Side-chain replacements in a minibinder against a winged helix-turn-helix regulator

The target is a winged helix-turn-helix transcriptional regulator from a Verrucomicrobiota bacterium.

Target sequence: MNLLLNSDLTTRGLPKPTDPSSGCDLGCKEKLFGNLADRARLRILETLCEGAKTVEQVATATGLTLASVSVELERLVDCGCVRPKRTLHSLFYLLNTPRFLELEAVADEFLAASFKAPEMPRYD

Starting binder sequence: MRHLLRRAYRLLGELRRAVEGGAPPEEIDHLEAMLDNPAWDVTYSQRDRRVRRMLARNFEDFADDVYDYVAGEGDPEQNFQNALDFVRLLEQHV

The predicted pose of the binder on its target:
């Protein structure tokens, strides 16, 4: 299985981290992909693509228990995939970054390539 | 893009009717949460840097205006108008 790293294999010329919170660039990527490589967390993230939801709404949409959803949402908040939004009377969760929406779009394109009909060359 | 703008106008209209009609807090909170749509950032990510920065700053103001409108803080009519002006600003940069 090939590694799906975006890093330059030469690593020459990589800039020094200037943001103390991101001083573990490869480790941060590992944590992100590790958190995304879970069926329950992916189901939660996909329901949040529809818009902000409460814990109860996520549990209903995914079929997971409230306790399980609460734990997974906390993990997603900790890794930066999700953020809480407090309205006047409620707590909602939503995707933290538009970049996840782009990631889903690229993943969909990647997966869609496997359904492409075989091309038969035609010459007239 | 026009789809996202139509949704924003519809949701603001629904929010105003819900607030003025005394709808249940759950309904009002849901409408408020739906107006915070991360797809806005993706939609405008291809604009030039100056436009993106201007829109991002105005989106933060938009979220505050909507919250203050729902909470009845300050001048609710002005807060709603400010939120509506943001959607008009987005429309100008389509």
């Amino acid at each position: 299985m090939n590694l799906l790293l975006n890093s330059d294999l030469t690593t020459r010329g990589l800039p020094k981290p200037t943001d103390p919170s991101s001083g573990c660039d490869l480790g941060c990527k590992e944590k992100l992909f590790g958190n995304l490589a879970d069926r329950a967390r992916l189901r939660i993230l996909e329901t949040l693509c529809e818009g902000a939801k409460t814990v109860e709404q996520v549990a209903t949409a995914t079929g997971l228990t409230l306790a399980s959803v609460s734990v997974e949402l906390e993990r997603l908040v900790d890794c930066g995939c999700v953020r809480p939004k407090r309205t006047l009377h409620s707590l909602f969760y939503l995707l933290n970054t538009p970049r996840f929406l782009e990631l889903e779009a690229v993943a969909d394109e990647f997966l869609a390539a496997s359904f492409k009909a075989p091309e038969m060359p035609r010459y007239d | 893009m026009r789809h996202l703008l139509r949704r924003a106008y519809r949701l603001l209209g629904e929010l105003r009717r819900a607030v003025e009609g005394g709808a249940p807090p759950e309904e009002i909170d849901h409408l408020e949460a739906m107006l915070d749509n991360p797809a806005w950032d993706v939609t405008y990510s291809q604009r030039d840097r100056r436009v993106r920065r201007m829109l991002a700053r105005n989106f933060e103001d938009f979220a505050d205006d909507v919250y203050d409108y729902v909470a009845g803080e300050g001048d609710p009519e002005q807060n709603f108008q400010n939120a509506l002006d943001f959607v008009r600003l987005l429309e100008q940069h389509v």

All structures here are predicted, and every verdict on binding is computed from them rather than measured.

The first step is W40->Y in the binder's second helix, where the tryptophan has no consistent contact with the target. The replacement is expected to enhance affinity greatly, and this design becomes the reference, the standard for the steps that follow. Y40 lies against target R83 and P98, and the binder settles into a shifted pose. Binder M34 now reaches target G51 and A52, and binder N37 reaches target L94, although some earlier packing is lost. The smaller ring probably fits where tryptophan could not, and the repositioning may supply part of the gain.

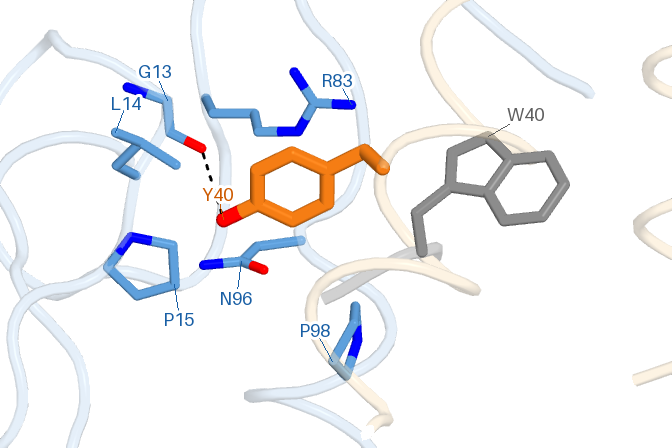
W40->Y near target R83, N96 and P98, with the old binder overlaid on the new pose, the old side chain in gray, the new one in orange and target residues in blue. Each close-up shows one of several predicted models, with close polar atoms joined by dashes; some don't hold up in repeat predictions, and the text doesn't count them.

Next comes H30->F in the same helix, replacing a histidine that hydrogen-bonds to the backbone of target A52 and rests on target F92. The modelled interface deteriorates sharply, so H30 stays. The phenylalanine only grazes F92, the pose moves, and binder M34 and N37 lose their contacts with target A52 and L94. Phenylalanine cannot replace the hydrogen bond, which may be helping to seat this version of the binder.

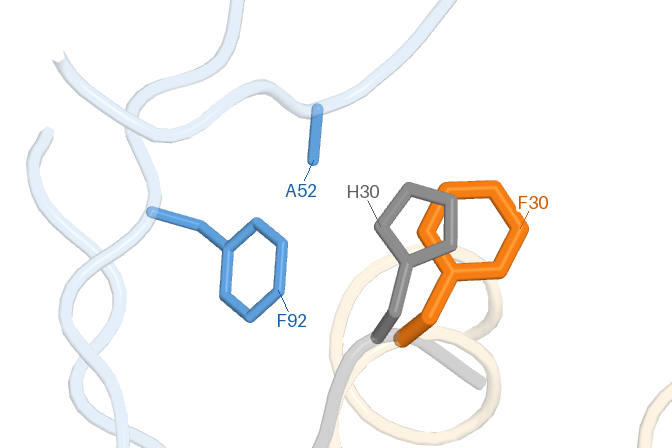
H30->F with target A52 and F92.

In the binder's third helix, Y67->F removes the hydroxyl from a ring that sits against target T87 and L88. Predicted binding is essentially unchanged, and the reference stands. F67 meets the same residues despite a shift in pose, suggesting that the hydroxyl contributes little.

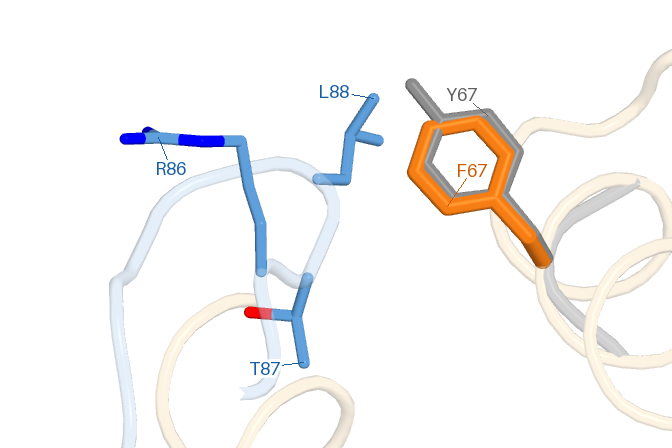
Y67->F beside target R86, T87 and L88, with the old binder superimposed on the new pose.

A33->F enlarges a second-helix alanine that lies against target F92. The calculation strongly disfavors it, and the alanine is kept. No reliable complex emerges, so there are no new contacts to inspect. The likely cause is crowding, since a methyl group already reaches F92 and leaves little room for a ring.

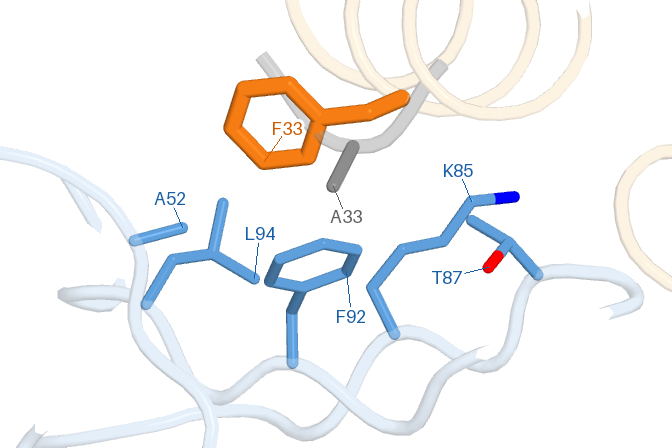
A33->F among target A52, K85, T87, F92 and L94.

The step A63->W puts a large ring in the third helix, where alanine just brushes target K85. This design is predicted to bind much worse and is set aside. W63 does lean on K85, but the pose shifts. Binder D29 loses its hydrogen bond to the backbone of target S90, while binder H30 and M34 come off target F92 and G51. The added bulk seems to lever the second helix out of position.

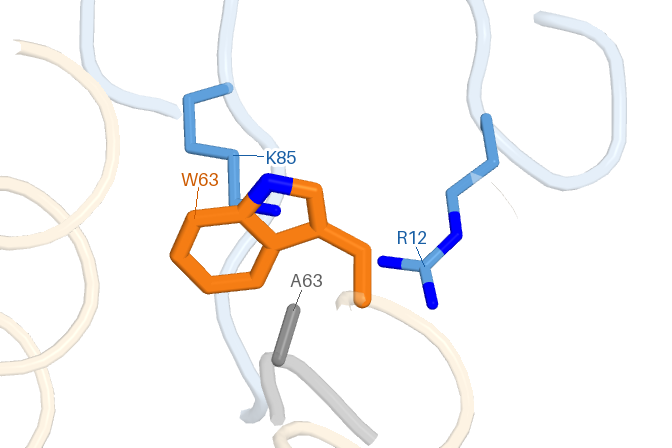
A63->W with target R12 and K85.

Y67->R exchanges the ring on target T87 and L88 for a long, positively charged chain. The calculation has no real preference, and Y67 remains. In a shifted pose, R67 keeps that packing and hydrogen-bonds to the backbone of target R86, but it also brings its charge close to target K85. The bond and the repulsion may cancel, or the position may mainly need enough side chain to cover T87 and L88.

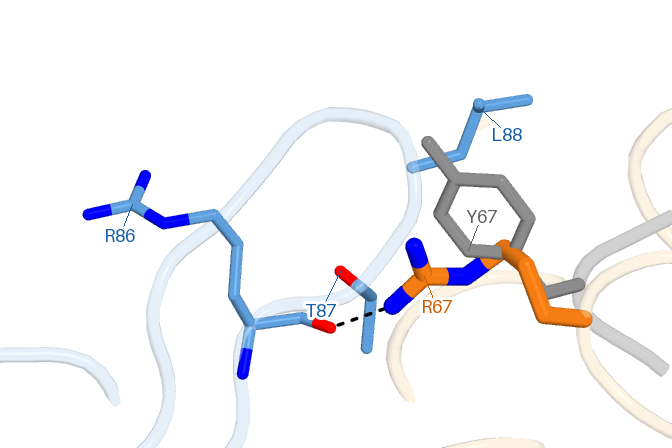
Y67->R beside target R86, T87 and L88.

One step combines D29->N, Y40->L and V70->T. Binder D29, in the second helix, hydrogen-bonds to target T87 and H89 and to the backbone of H89 and S90, while also touching F92. Binder Y40 rests on target R83 and P98, and V70, in the third helix, has only a glancing contact with target L88. Together the replacements are expected to reduce affinity severely, and none is carried forward. The prediction finds no dependable binding position. Losing either the aspartate's charge or the tyrosine's ring could be responsible, but this step cannot separate the replacements.

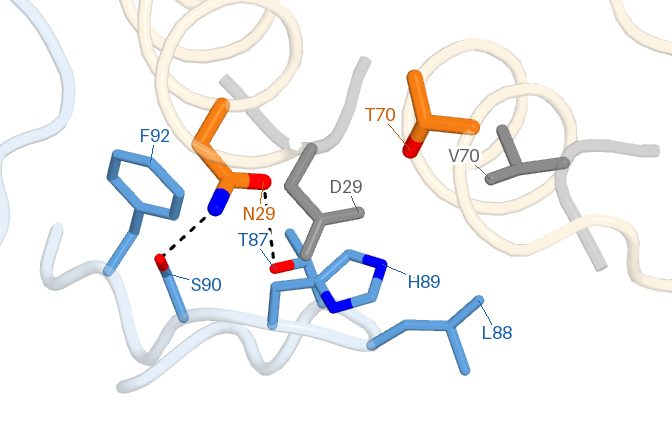
D29->N and V70->T with target T87, L88, H89, S90 and F92.

D29->N is then made alone, changing the carboxylate that bonds to the target's T87 to S90 loop into an amide. It is heavily disfavored by the calculation, and D29 is retained. N29 still touches target T87, H89 and F92, but the hydrogen bonds are gone, the pose changes, and binder M34 leaves target G51 and A52. Because the two side chains are nearly the same size, the loop probably needs the charged, hydrogen-bond-accepting oxygens of aspartate. This replacement is damaging enough to explain much of the previous result, though the other two are not thereby cleared.

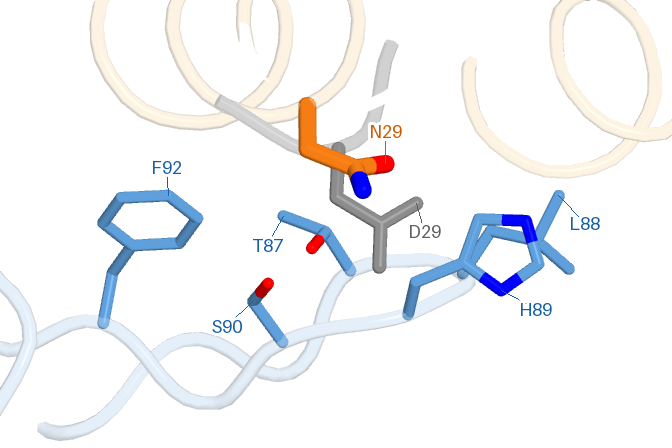
D29->N at target T87, L88, H89, S90 and F92.

With D29->W, the same loop-binding aspartate gives way to a bulky aromatic residue. Predicted binding is far worse, leaving the reference as it is. The variant yields no trustworthy pose. Tryptophan cannot accept the loop's hydrogen bonds and is probably too large for the space as well.

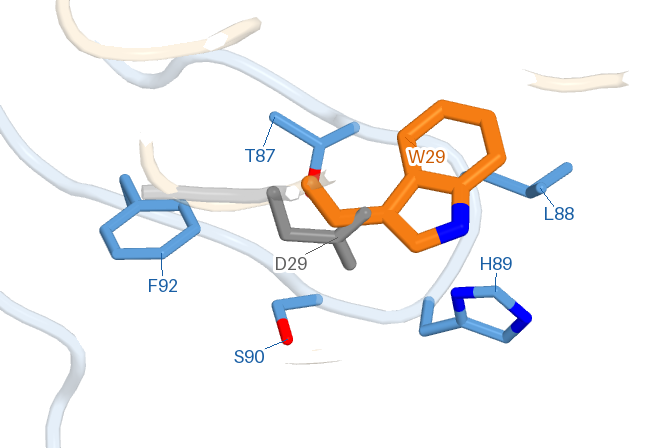
D29->W, with the variant placed on the earlier pose beside target T87, L88, H89, S90 and F92.

M34->Y alters the second-helix methionine that covers target G51 and A52. The modelled interface deteriorates, and methionine stays. Y34 covers the same residues, but binder D29 no longer bonds to the backbone of target S90. A flexible chain may follow this loop better than a rigid ring, whose effect appears to carry along the helix.

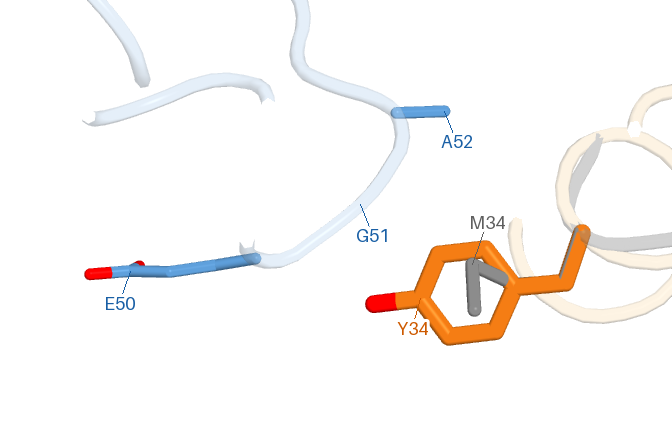
M34->Y near target E50, G51 and A52, with the old binder overlaid on the new pose.

In the third helix, A71->E adds length and negative charge to a residue touching target L88. Affinity is expected to stay about level, so the replacement is not adopted. The pose shifts, and E71 still touches L88 without finding a polar partner. Its charged end probably points into solvent.

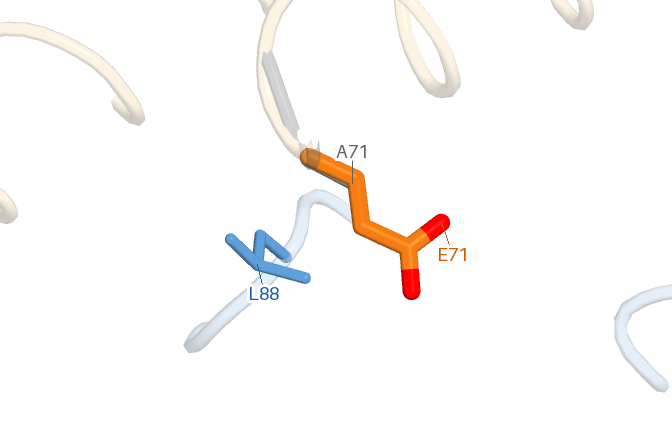
A71->E beside target L88, with the old binder superimposed on the new pose.

E32->L makes a hydrophobic residue of the second-helix glutamate that lies against target T87. The design is predicted to bind far worse, and E32 is kept. No credible complex is obtained, and the packing on T87 alone does not explain so large an effect. One possibility is that the nearby target K85 favors a negative charge here.

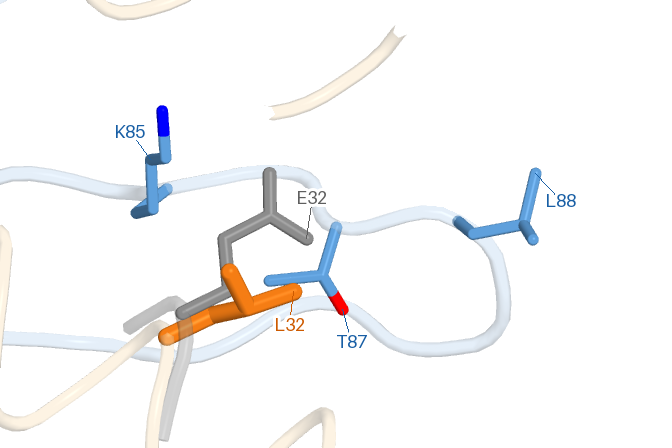
E32->L, with the variant placed on the earlier pose near target K85, T87 and L88.

N37->Q lengthens a second-helix amide that hydrogen-bonds to target R83 and touches L94. The modelled interface improves, making this design the new reference. Q37 gives up the bond to R83, keeps the L94 contact, and hydrogen-bonds to target T97 and the backbone of L95. The extra methylene apparently brings the amide within reach of better-placed partners.

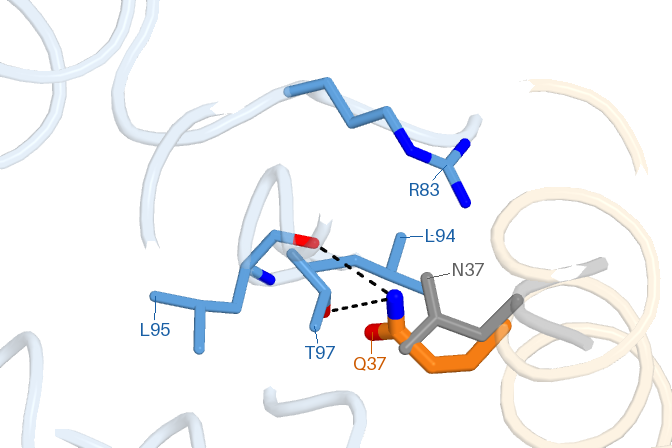
N37->Q among target R83, L94, L95 and T97.

E32->D shortens the glutamate, which in the current reference lies against target K85 and T87 and forms a salt bridge with K85. The calculation rates the two designs about equally, and E32 remains. D32 preserves the salt bridge and the T87 contact, and binder D29 gains a hydrogen bond to target S90. Taken with the leucine result, this suggests that charge matters more than length at position 32.

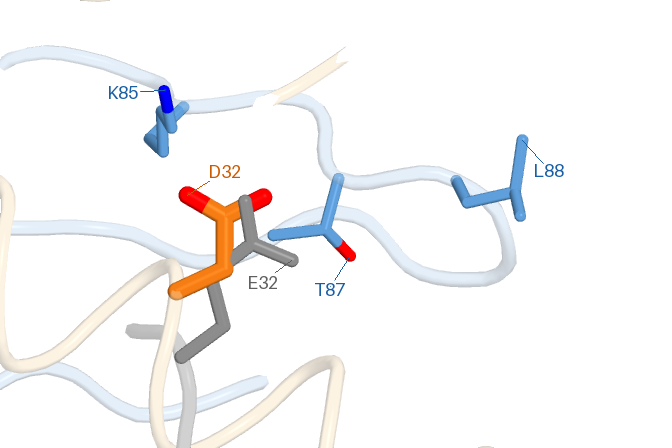
E32->D with target K85, T87 and L88.

D29->Y places a phenol ring where the aspartate bonds to target T87, H89 and the loop backbone. This replacement is expected to reduce affinity and is not kept. Y29 spreads across target T87, L88, H89 and F92 but makes none of the hydrogen bonds. Binder E32 also loses its salt bridge to target K85, and binder Y40 its contact with target N96. As with asparagine, packing alone seems unable to stand in for the carboxylate.

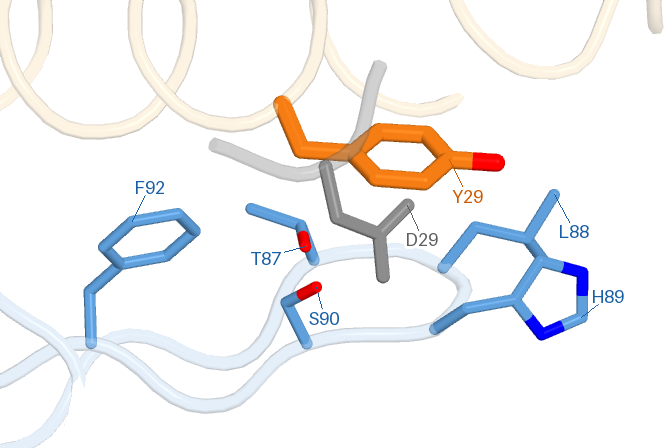
D29->Y at target T87, L88, H89, S90 and F92.

The next step joins H30->F, V42->I and Y67->F. Binder H30 now rests on target F92 without its earlier bond to A52, V42 in the second helix has no lasting target contact, and Y67 lies on target T87 and L88. The combination is predicted to bind better and becomes the reference. F30 and F67 keep their predecessors' contacts and I42 adds none, so the contacts do not explain the gain, and no single replacement can be credited. H30->F, so costly earlier, may be acceptable here because the histidine no longer has a hydrogen bond to lose.

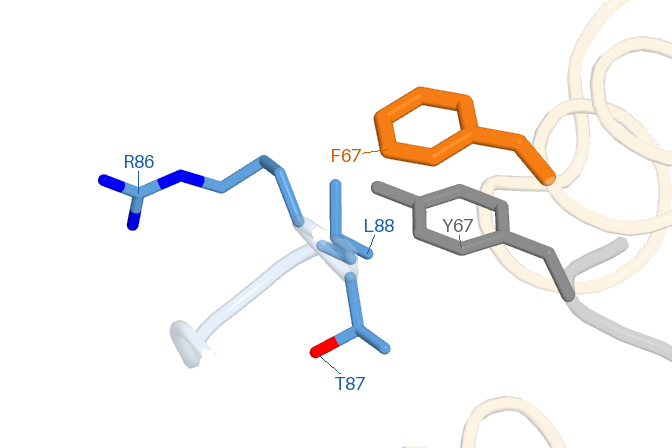
Y67->F beside target R86, T87 and L88.

This design is the best overall. It carries H30->F, N37->Q, W40->Y, V42->I and Y67->F, has a confidently modelled interface, and is predicted to bind far better than the starting binder.

Final binder sequence: MRHLLRRAYRLLGELRRAVEGGAPPEEIDFLEAMLDQPAYDITYSQRDRRVRRMLARNFEDFADDVFDYVAGEGDPEQNFQNALDFVRLLEQHV

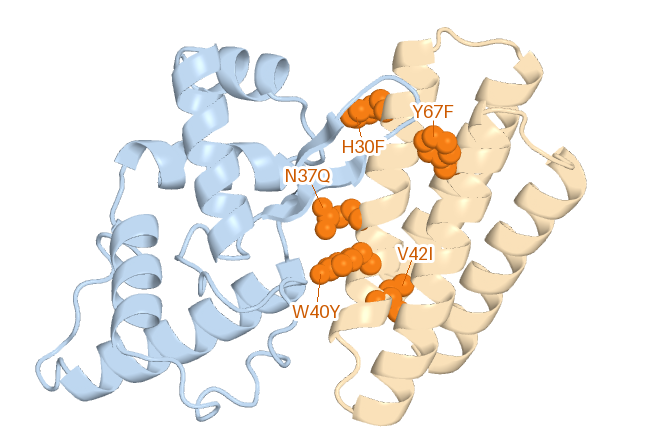
The whole final complex, with the target in pale blue, the binder in pale orange and the side chains that differ from the start as orange spheres.

The predictions favor a binder whose second helix carries most of the interface. Position 29 needs aspartate to hydrogen-bond with the target's T87 to S90 loop, and asparagine, tryptophan and tyrosine are all disfavored. Position 32 prefers an acid of either length facing target K85, alongside binder D36, which pairs with target R83 and K85 but was never varied. Alanine suits position 33 against target F92, and methionine suits position 34 over target G51 and A52. Glutamine at 37 reaches target L95 and T97, while tyrosine at 40 lies on target R83, N96 and P98. Phenylalanine at 30 is accepted only in the final combination, so it should be judged in context.

On the third helix, positions 67 and 71 cover target L88 and tolerate the substitutions tried. The calculations argue against large rings at 33, 34 and 63, leucine at 32, and any trade of the hydrogen bonds at 29 for extra packing.